The starting design is a 70-residue minibinder for a transaldolase family protein from Vagococcus. It lays its fourth strand alongside a target strand, pairing backbone to backbone, while side chains from its loops and other strands rest against the neighbouring helices and loops. The structures and outcomes described here are all computed predictions, and no binding has been measured in the lab.

Target sequence: MASIKQSHPETSLLATAIYSAEQMYLAALAGCQYIAPYVNRMQVAGIDPYEEIHLARTFIDQKDLTAQIMGASFKNTRQIKKSYQAGAHVTTVAPDVLKQMSTQTIVEQAIAQFEKDSRSLS

Starting binder sequence: EITLAELAAALAEASDAAPWFEISDNVSLVVFKYDGDLYAAVRRNDSPDVIDVFKLDDDDDDSEFIIKAD

The two are predicted to dock like this:
Amino acid sequence: MASIKQSHPETSLLATAIYSAEQMYLAALAGCQYIAPYVNRMQVAGIDPYEEIHLARTFIDQKDLTAQIMGASFKNTRQIKKSYQAGAHVTTVAPDVLKQMSTQTIVEQAIAQFEKDSRSLS
Amino acid sequence: EITLAELAAALAEASDAAPWFEISDNVSLVVFKYDGDLYAAVRRNDSPDVIDVFKLDDDDDDSEFIIKAD
Repeated sequence: MASIKQSHPETSLLATAIYSAEQMYLAALAGCQYIAPYVNRMQVAGIDPYEEIHLARTFIDQKDLTAQIMGASFKNTRQIKKSYQAGAHVTTVAPDVLKQMSTQTIVEQAIAQFEKDSRSLS
Repeated sequence: EITLAELAAALAEASDAAPWFEISDNVSLVVFKYDGDLYAAVRRNDSPDVIDVFKLDDDDDDSEFIIKAD
């Protein structure tokens, strides 16, 4: 369920645990500065997070609201890319998600070394 | 004494060593290793300049990185 949190008395309102465009509309109208759809959790629940983000972004822009959509709850970098394509203004990303890019490079290096070792054995 | 921004700028100029991954129409990321640590650099797609650098391999589970679309 959606919630509104205030991190510090002098900082912005953040609406978290968002699962629908309607929750984002309401948060934006309530004056929240950041609205955090939980992208991976929405997908697991059978909700298309990118359609919801697109609808909310369209509403925010048409109403000239100041709220920013901050994509959250990512499992991989593709979800980050699709969130931006759908209209997210910003994302918050755990280091483990970004480290996945390095894993691909390490696998490519291991494959190259394995091929080199195979040739010297043959 | 190279700052992280200077290191990321040098990496961007040596683009063949670090394949940039486009995360939006405007912004790309690369992850690279420097002096034993992992980092991520962010740049705009229409500029060689790096706009942000994050250190990834500290074990602080409380940190998340904020990445802007523009």

Binder Phe65, Ile67 and Ala69 make the backbone hydrogen bonds, to target Val93, Thr91 and His89 respectively. Binder Ile23 and Ser24 lie against target Tyr84, while binder Phe21, Leu29 and Val31 gather around target Met101. Each candidate adds mutations to the template, the best design so far, and is compared with it. Mutations always refer to the binder.

## Candidate 1: positions 29 and 68

The pair p.Leu29Lys + p.Lys68Arg is predicted to be severely damaging, leaving no reliable placement for the binder. Leu29 offers a nonpolar surface to target Met101, whereas Lys68 only grazes target Tyr84, His89 and Val90. A charge beside the methionine is the likelier problem, though the pair cannot show that.

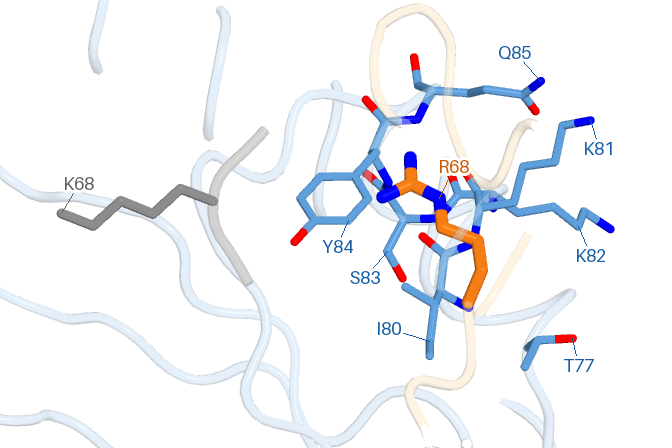
The p.Lys68Arg mutation, overlaid on the template's pose near target Ile80, Lys81 and Tyr84, with the old side chain gray, the new one orange and target residues blue. In every panel, a dashed line is a polar contact in that particular model; a bond that most other predictions lack is treated as absent in the text.

## Candidate 2: positions 23 and 24

Though chemically modest, p.Ile23Val + p.Ser24Thr is predicted to be very damaging, and the binding mode becomes uncertain. In the template, both residues touch target Tyr84, and Ile23 also reaches target Ile80. Valine shortens that reach, and threonine adds a branch that may crowd the loop.

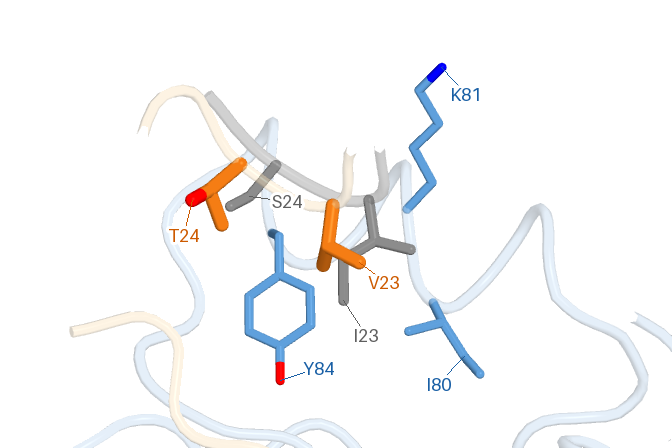
The p.Ile23Val + p.Ser24Thr mutations with target Ile80, Lys81 and Tyr84.

## Candidate 3: positions 22 and 65

With p.Glu22Asp + p.Phe65His, the prediction is heavy damage and no dependable complex. Glu22 makes a backbone hydrogen bond to target Lys81, which aspartate could in principle keep. Phe65 covers target Pro95 and Leu98, and the smaller, more polar histidine ring probably suits that greasy patch less well.

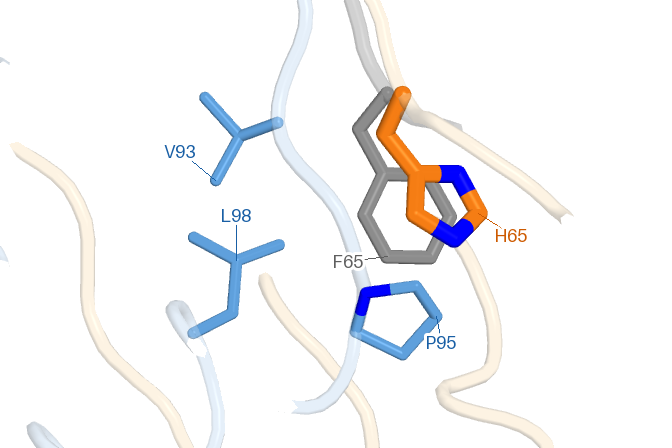
The p.Phe65His mutation beside target Val93, Pro95 and Leu98.

## Candidate 4: positions 29 and 68 again

The combination p.Leu29Ser + p.Lys68Tyr is predicted to be strongly damaging, with the binder's position unresolved. Serine removes most of the hydrocarbon that meets target Met101, while tyrosine brings a bulky ring to the rim near target His89. Either could be responsible.

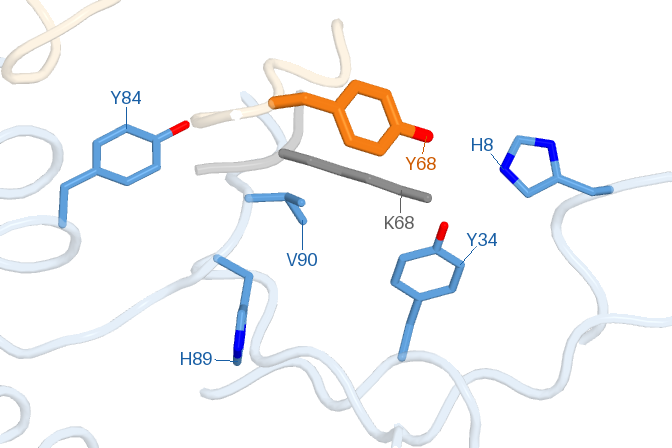
The p.Lys68Tyr mutation near target Tyr84, His89 and Val90.

## Candidate 5: positions 22 and 63 to 65

Making p.Glu22Trp + p.Ser63Phe + p.Glu64Leu + p.Phe65Trp together is predicted to be severely damaging. No trustworthy arrangement emerges. Leucine cannot reproduce the hydrogen bond from Glu64 to target Thr92, and larger aromatics must fit beside target Lys81 and Pro95. Extra hydrophobic bulk does not automatically make a better fit.

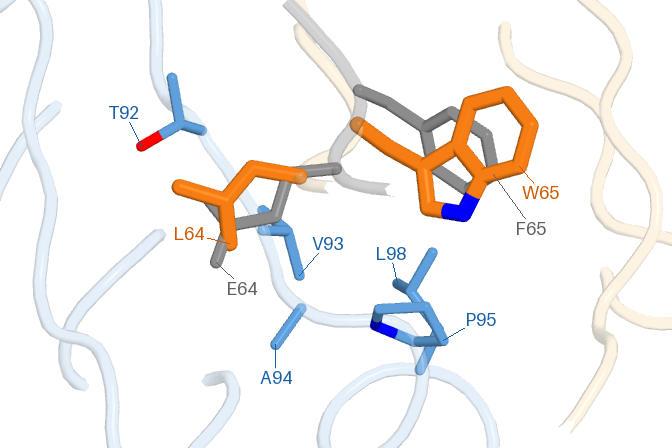
The p.Phe65Trp and p.Glu64Leu mutations along target Thr92 to Pro95 and Leu98.

## Candidate 6: positions 22, 56, 65 and 67

The set p.Glu22Asp + p.Leu56Phe + p.Phe65Val + p.Ile67Val is predicted to be highly damaging, and the model cannot settle on a complex. Valines are good strand formers, but they offer less surface to target Val93, Pro95 and Leu98. Phenylalanine also changes the shape that position 56 presents to target Leu98 and Lys99.

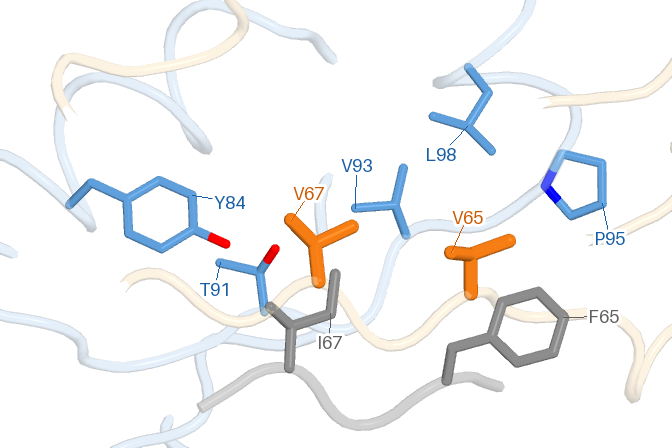
The p.Phe65Val and p.Ile67Val mutations with target Tyr84, Thr91, Val93, Pro95 and Leu98.

## Candidate 7: positions 65 and 68

Introducing p.Phe65Glu + p.Lys68Glu is predicted to be very damaging, with no credible binding mode. A carboxylate replaces the ring lying over target Pro95 and Leu98, where shedding water would be costly. The charge reversal at the rim may contribute too.

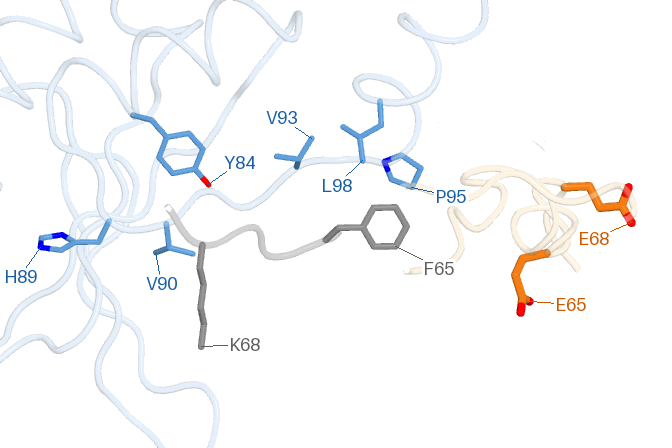
The p.Phe65Glu + p.Lys68Glu mutations overlaid on the template's pose, near target His89, Val90, Pro95 and Leu98.

## Candidate 8: positions 23 and 38

For p.Ile23Val + p.Leu38Ile, the predicted effect is severely damaging, and the placement is again unreliable. Leu38 touches target Ser102, and isoleucine moves its branch closer to the backbone. Valine at 23 is shared with candidate 2, which casts suspicion on a shorter side chain beside target Ile80 and Tyr84 without proving the case.

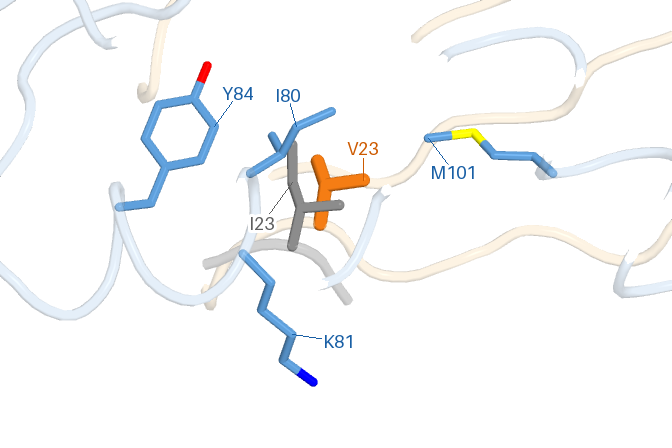
The p.Ile23Val mutation with target Ile80, Lys81, Tyr84 and Met101.

## Candidate 9: positions 67 and 69

The pair p.Ile67Thr + p.Ala69Leu is predicted to be badly damaging, yielding no convincing complex. Both positions pair with the target strand in the template. Threonine puts a hydroxyl where isoleucine meets target Val93, and leucine may need more room than alanine has beside target Tyr84.

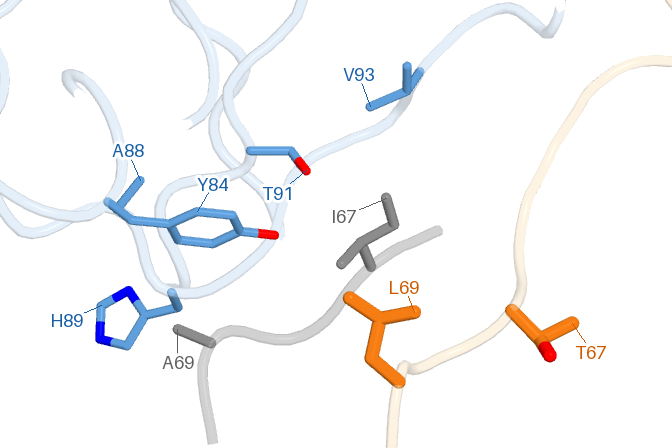
The p.Ile67Thr + p.Ala69Leu mutations overlaid on the template's pose, near target Tyr84, His89, Thr91 and Val93.

## Candidate 10: positions 23, 31, 64 and 67

Together, p.Ile23Leu + p.Val31Ala + p.Glu64Asn + p.Ile67Met are predicted to be damaging, though less so than the earlier sets. The binder settles into a shifted position. Met67 extends to target Ile4 and Ile80, Ala31 gains a backbone hydrogen bond to target Thr103, and Asn64 gains one to target Ser7 while keeping its bond to target Thr92. The binder's first helix also meets target Ile111 and Phe114.

In exchange, Leu23 lacks the contact with target Ile80, Asn64 leaves target Ala94, and binder Leu56 no longer rests against target Leu98 and Lys99. New contacts apparently do not make up for what is disturbed.

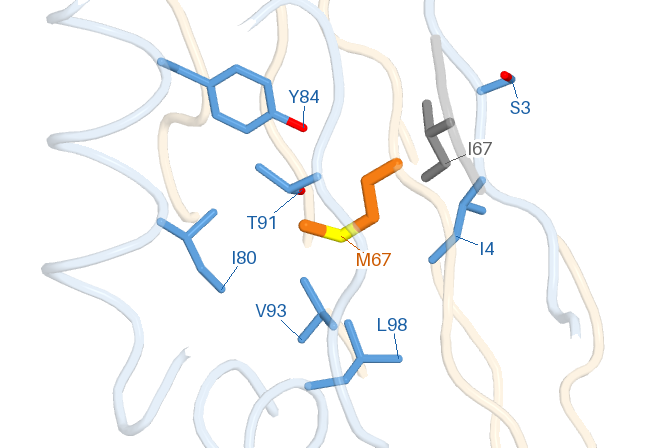
The p.Ile67Met mutation among target Ile4, Ile80, Tyr84, Thr91 and Val93.

## Candidate 11: positions 21, 64, 66 and 67

The combination p.Phe21Tyr + p.Glu64Asn + p.Ile66His + p.Ile67Phe is predicted to be strongly damaging, and its geometry is uncertain. Tyrosine adds a hydroxyl near target Met101, and rings replace neighbouring isoleucines on the pairing strand. Phe67 may be too bulky beside target Val93, but no single cause can be picked out.

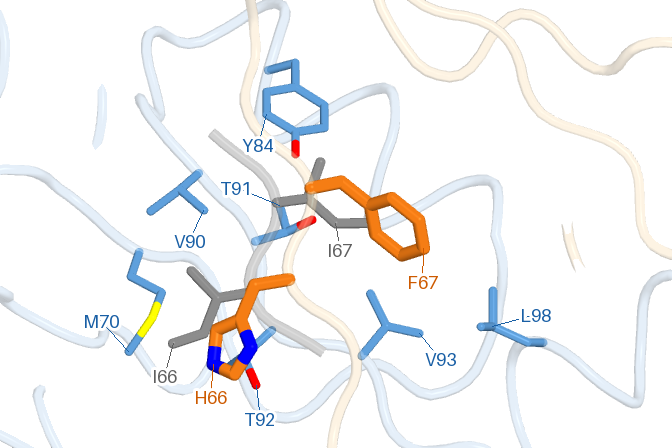
The p.Ile67Phe and p.Ile66His mutations beside target Tyr84 and Val90 to Val93.

## Candidate 12: positions 64 and 66

With p.Glu64Lys + p.Ile66Glu, the change is predicted to be damaging, if less drastically than most so far. The binder still cannot be placed reliably. Lysine cannot accept a hydrogen bond from target Thr92 as glutamate can, and Glu66 brings a charge to a light contact with target Val90 and Thr91.

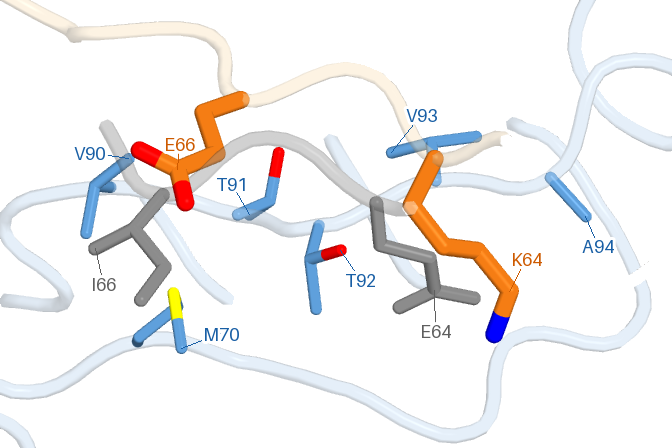
The p.Glu64Lys + p.Ile66Glu mutations along target Val90 to Ala94.

## Candidate 13: positions 17, 33, 63 and 68

The set p.Ala17Arg + p.Lys33Arg + p.Ser63Glu + p.Lys68Asn is predicted to be advantageous and becomes the template. Positions 17 and 33 have no consistent contact with the target before or after. Glu63 only brushes target Pro95, and Asn68 keeps lysine's glancing contacts with target Tyr84, His89 and Val90. These contacts do not explain the gain.

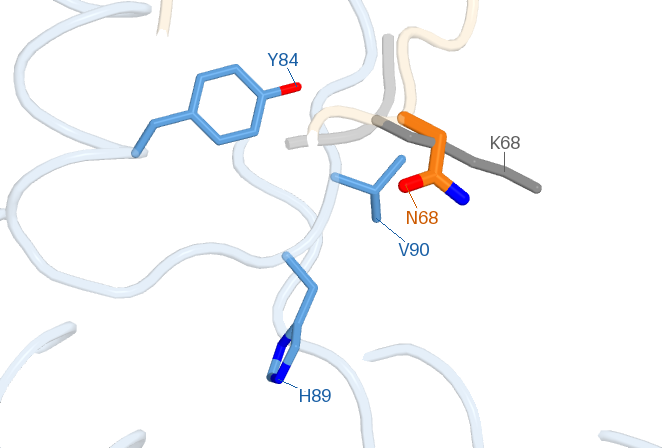
The p.Lys68Asn mutation near target Tyr84, His89 and Val90.

## Candidate 14: positions 24 and 65

On the new template, p.Ser24Asn + p.Phe65Trp is predicted to be severely damaging, with no well-defined complex. Both mutations enlarge interface residues, one against target Tyr84 and the other against target Pro95. Tryptophan at 65 also appears in candidate 5, so its double ring may exceed the available space.

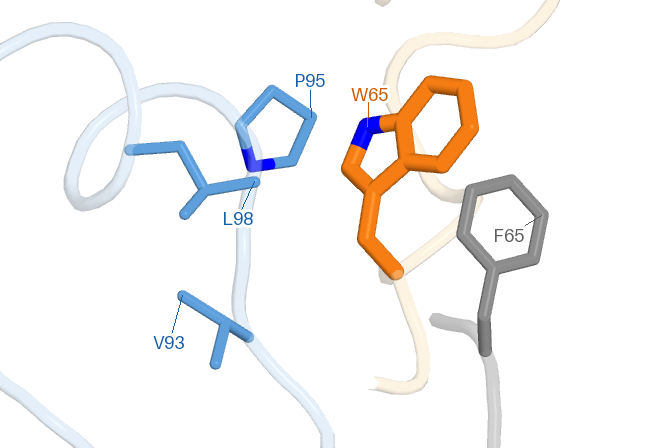
The p.Phe65Trp mutation beside target Val93, Pro95 and Leu98.

## Candidate 15: positions 29 and 31

The pair p.Leu29Ile + p.Val31Lys is predicted to be very damaging, leaving the binder's location in doubt. Both original residues touch target Met101. Isoleucine stays nonpolar but changes shape, while lysine puts a long, charged side chain into this small hydrophobic cluster, probably the greater disturbance.

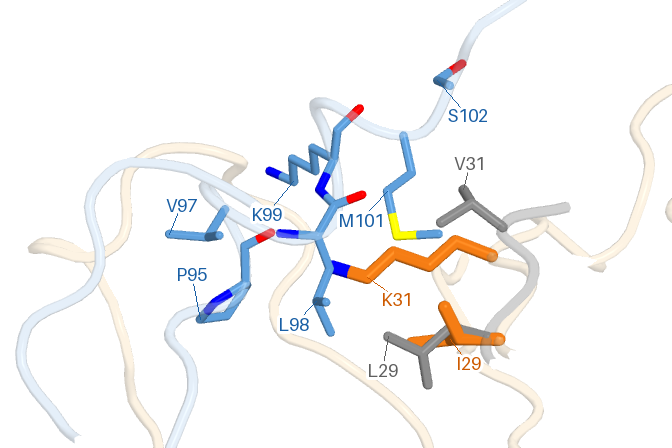
The p.Val31Lys and p.Leu29Ile mutations overlaid on the template's pose, near target Leu98, Met101 and Ser102.

## Candidate 16: positions 23 and 70

Making p.Ile23Leu + p.Asp70Asn is predicted to be advantageous, and both mutations are carried forward. By this stage Ile23 rests only against target Tyr84, a contact that leucine preserves. Asn70 sits against target His89, which aspartate only skims. The binder moves, so that its Ala69 regains the backbone hydrogen bond to target His89 while its Ile67 loses touch with target Val93.

A better-seated strand end may account for the gain, although neither mutation is tested alone. Leucine at 23 also appears in candidate 10, so its presence does not guarantee an improvement.

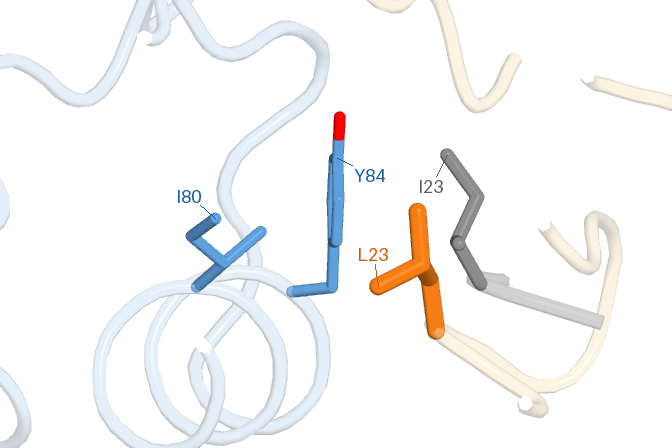
The p.Ile23Leu mutation with target Ile80 and Tyr84.

## Candidate 17: positions 51 and 65

The combination p.Ile51Leu + p.Phe65Val is predicted to be damaging, and the binder changes position. Residue 51 stays out of regular contact with the target. Val65 keeps the backbone hydrogen bond to target Val93 and leans on that residue, but no longer reaches target Pro95. This suggests that strand pairing alone does not replace the ring, though an effect of Leu51 on the fold remains possible.

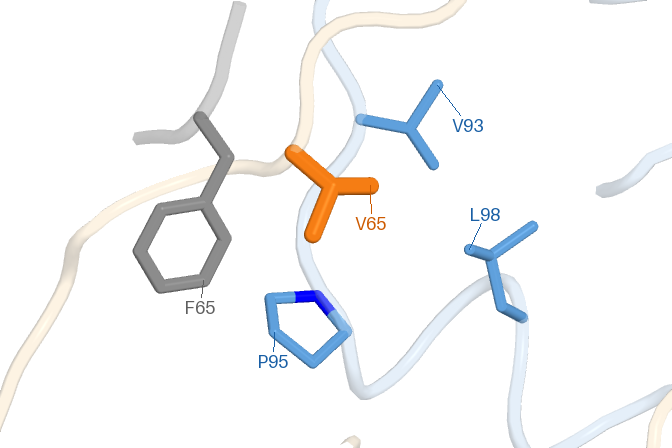
The p.Phe65Val mutation beside target Val93, Pro95 and Leu98.

## Candidate 18: positions 65 and 67

For p.Phe65His + p.Ile67Val, the prediction is severely damaging, with no dependable binding mode. In the template, these positions bond to the backbone of target Val93 and Thr91. Both new residues could still do that, so the likelier cost is a smaller nonpolar surface, especially over target Pro95.

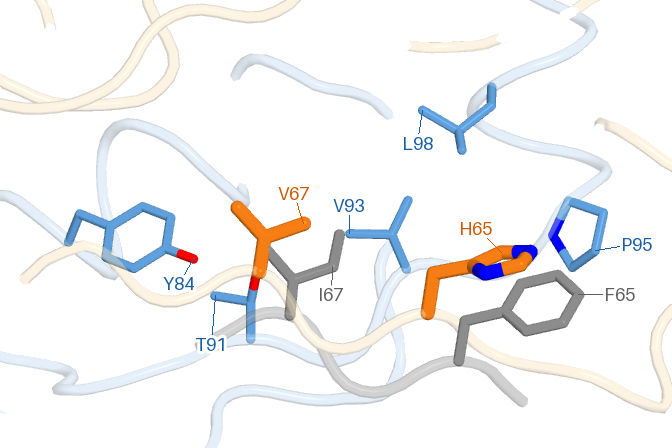
The p.Ile67Val and p.Phe65His mutations with target Tyr84, Thr91, Val93, Pro95 and Leu98.

## Candidate 19: positions 18 and 66

The pair p.Ala18Ile + p.Ile66Thr is predicted to be advantageous and joins the template. Ile18 reaches target Val107, where alanine makes no lasting contact. Binder Pro19 now meets target Gln104 and Ile106, and binder Glu22 recovers its backbone hydrogen bond to target Lys81. Thr66 keeps isoleucine's strand-friendly branching and still lightly touches target Val90 and Thr91, though no longer Thr92. The added hydrophobic contact is a plausible source of the gain, but threonine may share the credit.

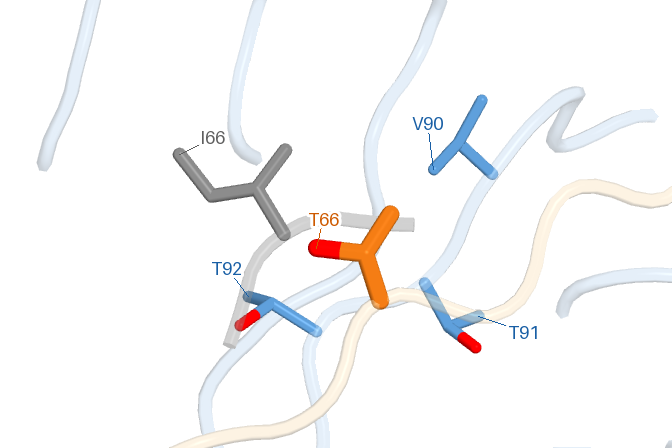
The p.Ile66Thr mutation beside target Val90, Thr91 and Thr92.

## The resulting design

Candidate 19 is the best design overall, predicted to be far better than the start and modelled with a confident interface. It carries p.Ala17Arg + p.Ala18Ile + p.Ile23Leu + p.Lys33Arg + p.Ser63Glu + p.Ile66Thr + p.Lys68Asn + p.Asp70Asn.

Final binder sequence: EITLAELAAALAEASDRIPWFELSDNVSLVVFRYDGDLYAAVRRNDSPDVIDVFKLDDDDDDEEFTINAN

Its interface also takes in the target helix running from Ile106 to Glu115. Binder Leu7, Ala9, Ala10 and Phe32 cover the patch formed by target Val107, Ile111 and Phe114, and binder Tyr34 hydrogen bonds to target Glu115. At the end of the paired strand, binder Asn70 hydrogen bonds to target Gln68.

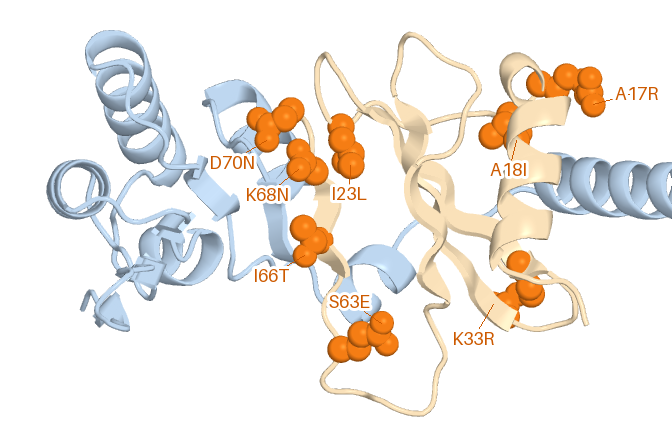
The whole final complex, with the target pale blue, the binder pale orange and side chains that differ from the start as orange spheres.

## What this target wants

The predictions favor a binder that pairs its backbone with target His89, Thr91 and Val93 through positions 69, 67 and 65. They favor phenylalanine at 65 over target Pro95, isoleucine at 67, a small alanine at 69, and glutamate at 64 to bond with target Thr92. Every candidate that replaces Phe65, Ile67 or Glu64 fares worse, although always with other mutations present.

Around that strand, the favored binder side chains are mostly nonpolar: Phe21, Leu29 and Val31 at target Met101, Leu56 at target Leu98, Ile18 at target Val107, and Leu23 with a small Ser24 at target Tyr84. Neutral polar residues appear to suit rim positions 66, 68 and 70. The predictions argue against charges in the hydrophobic patches, against shortening position 23, and against shrinking or enlarging the side chains at 65 and 67.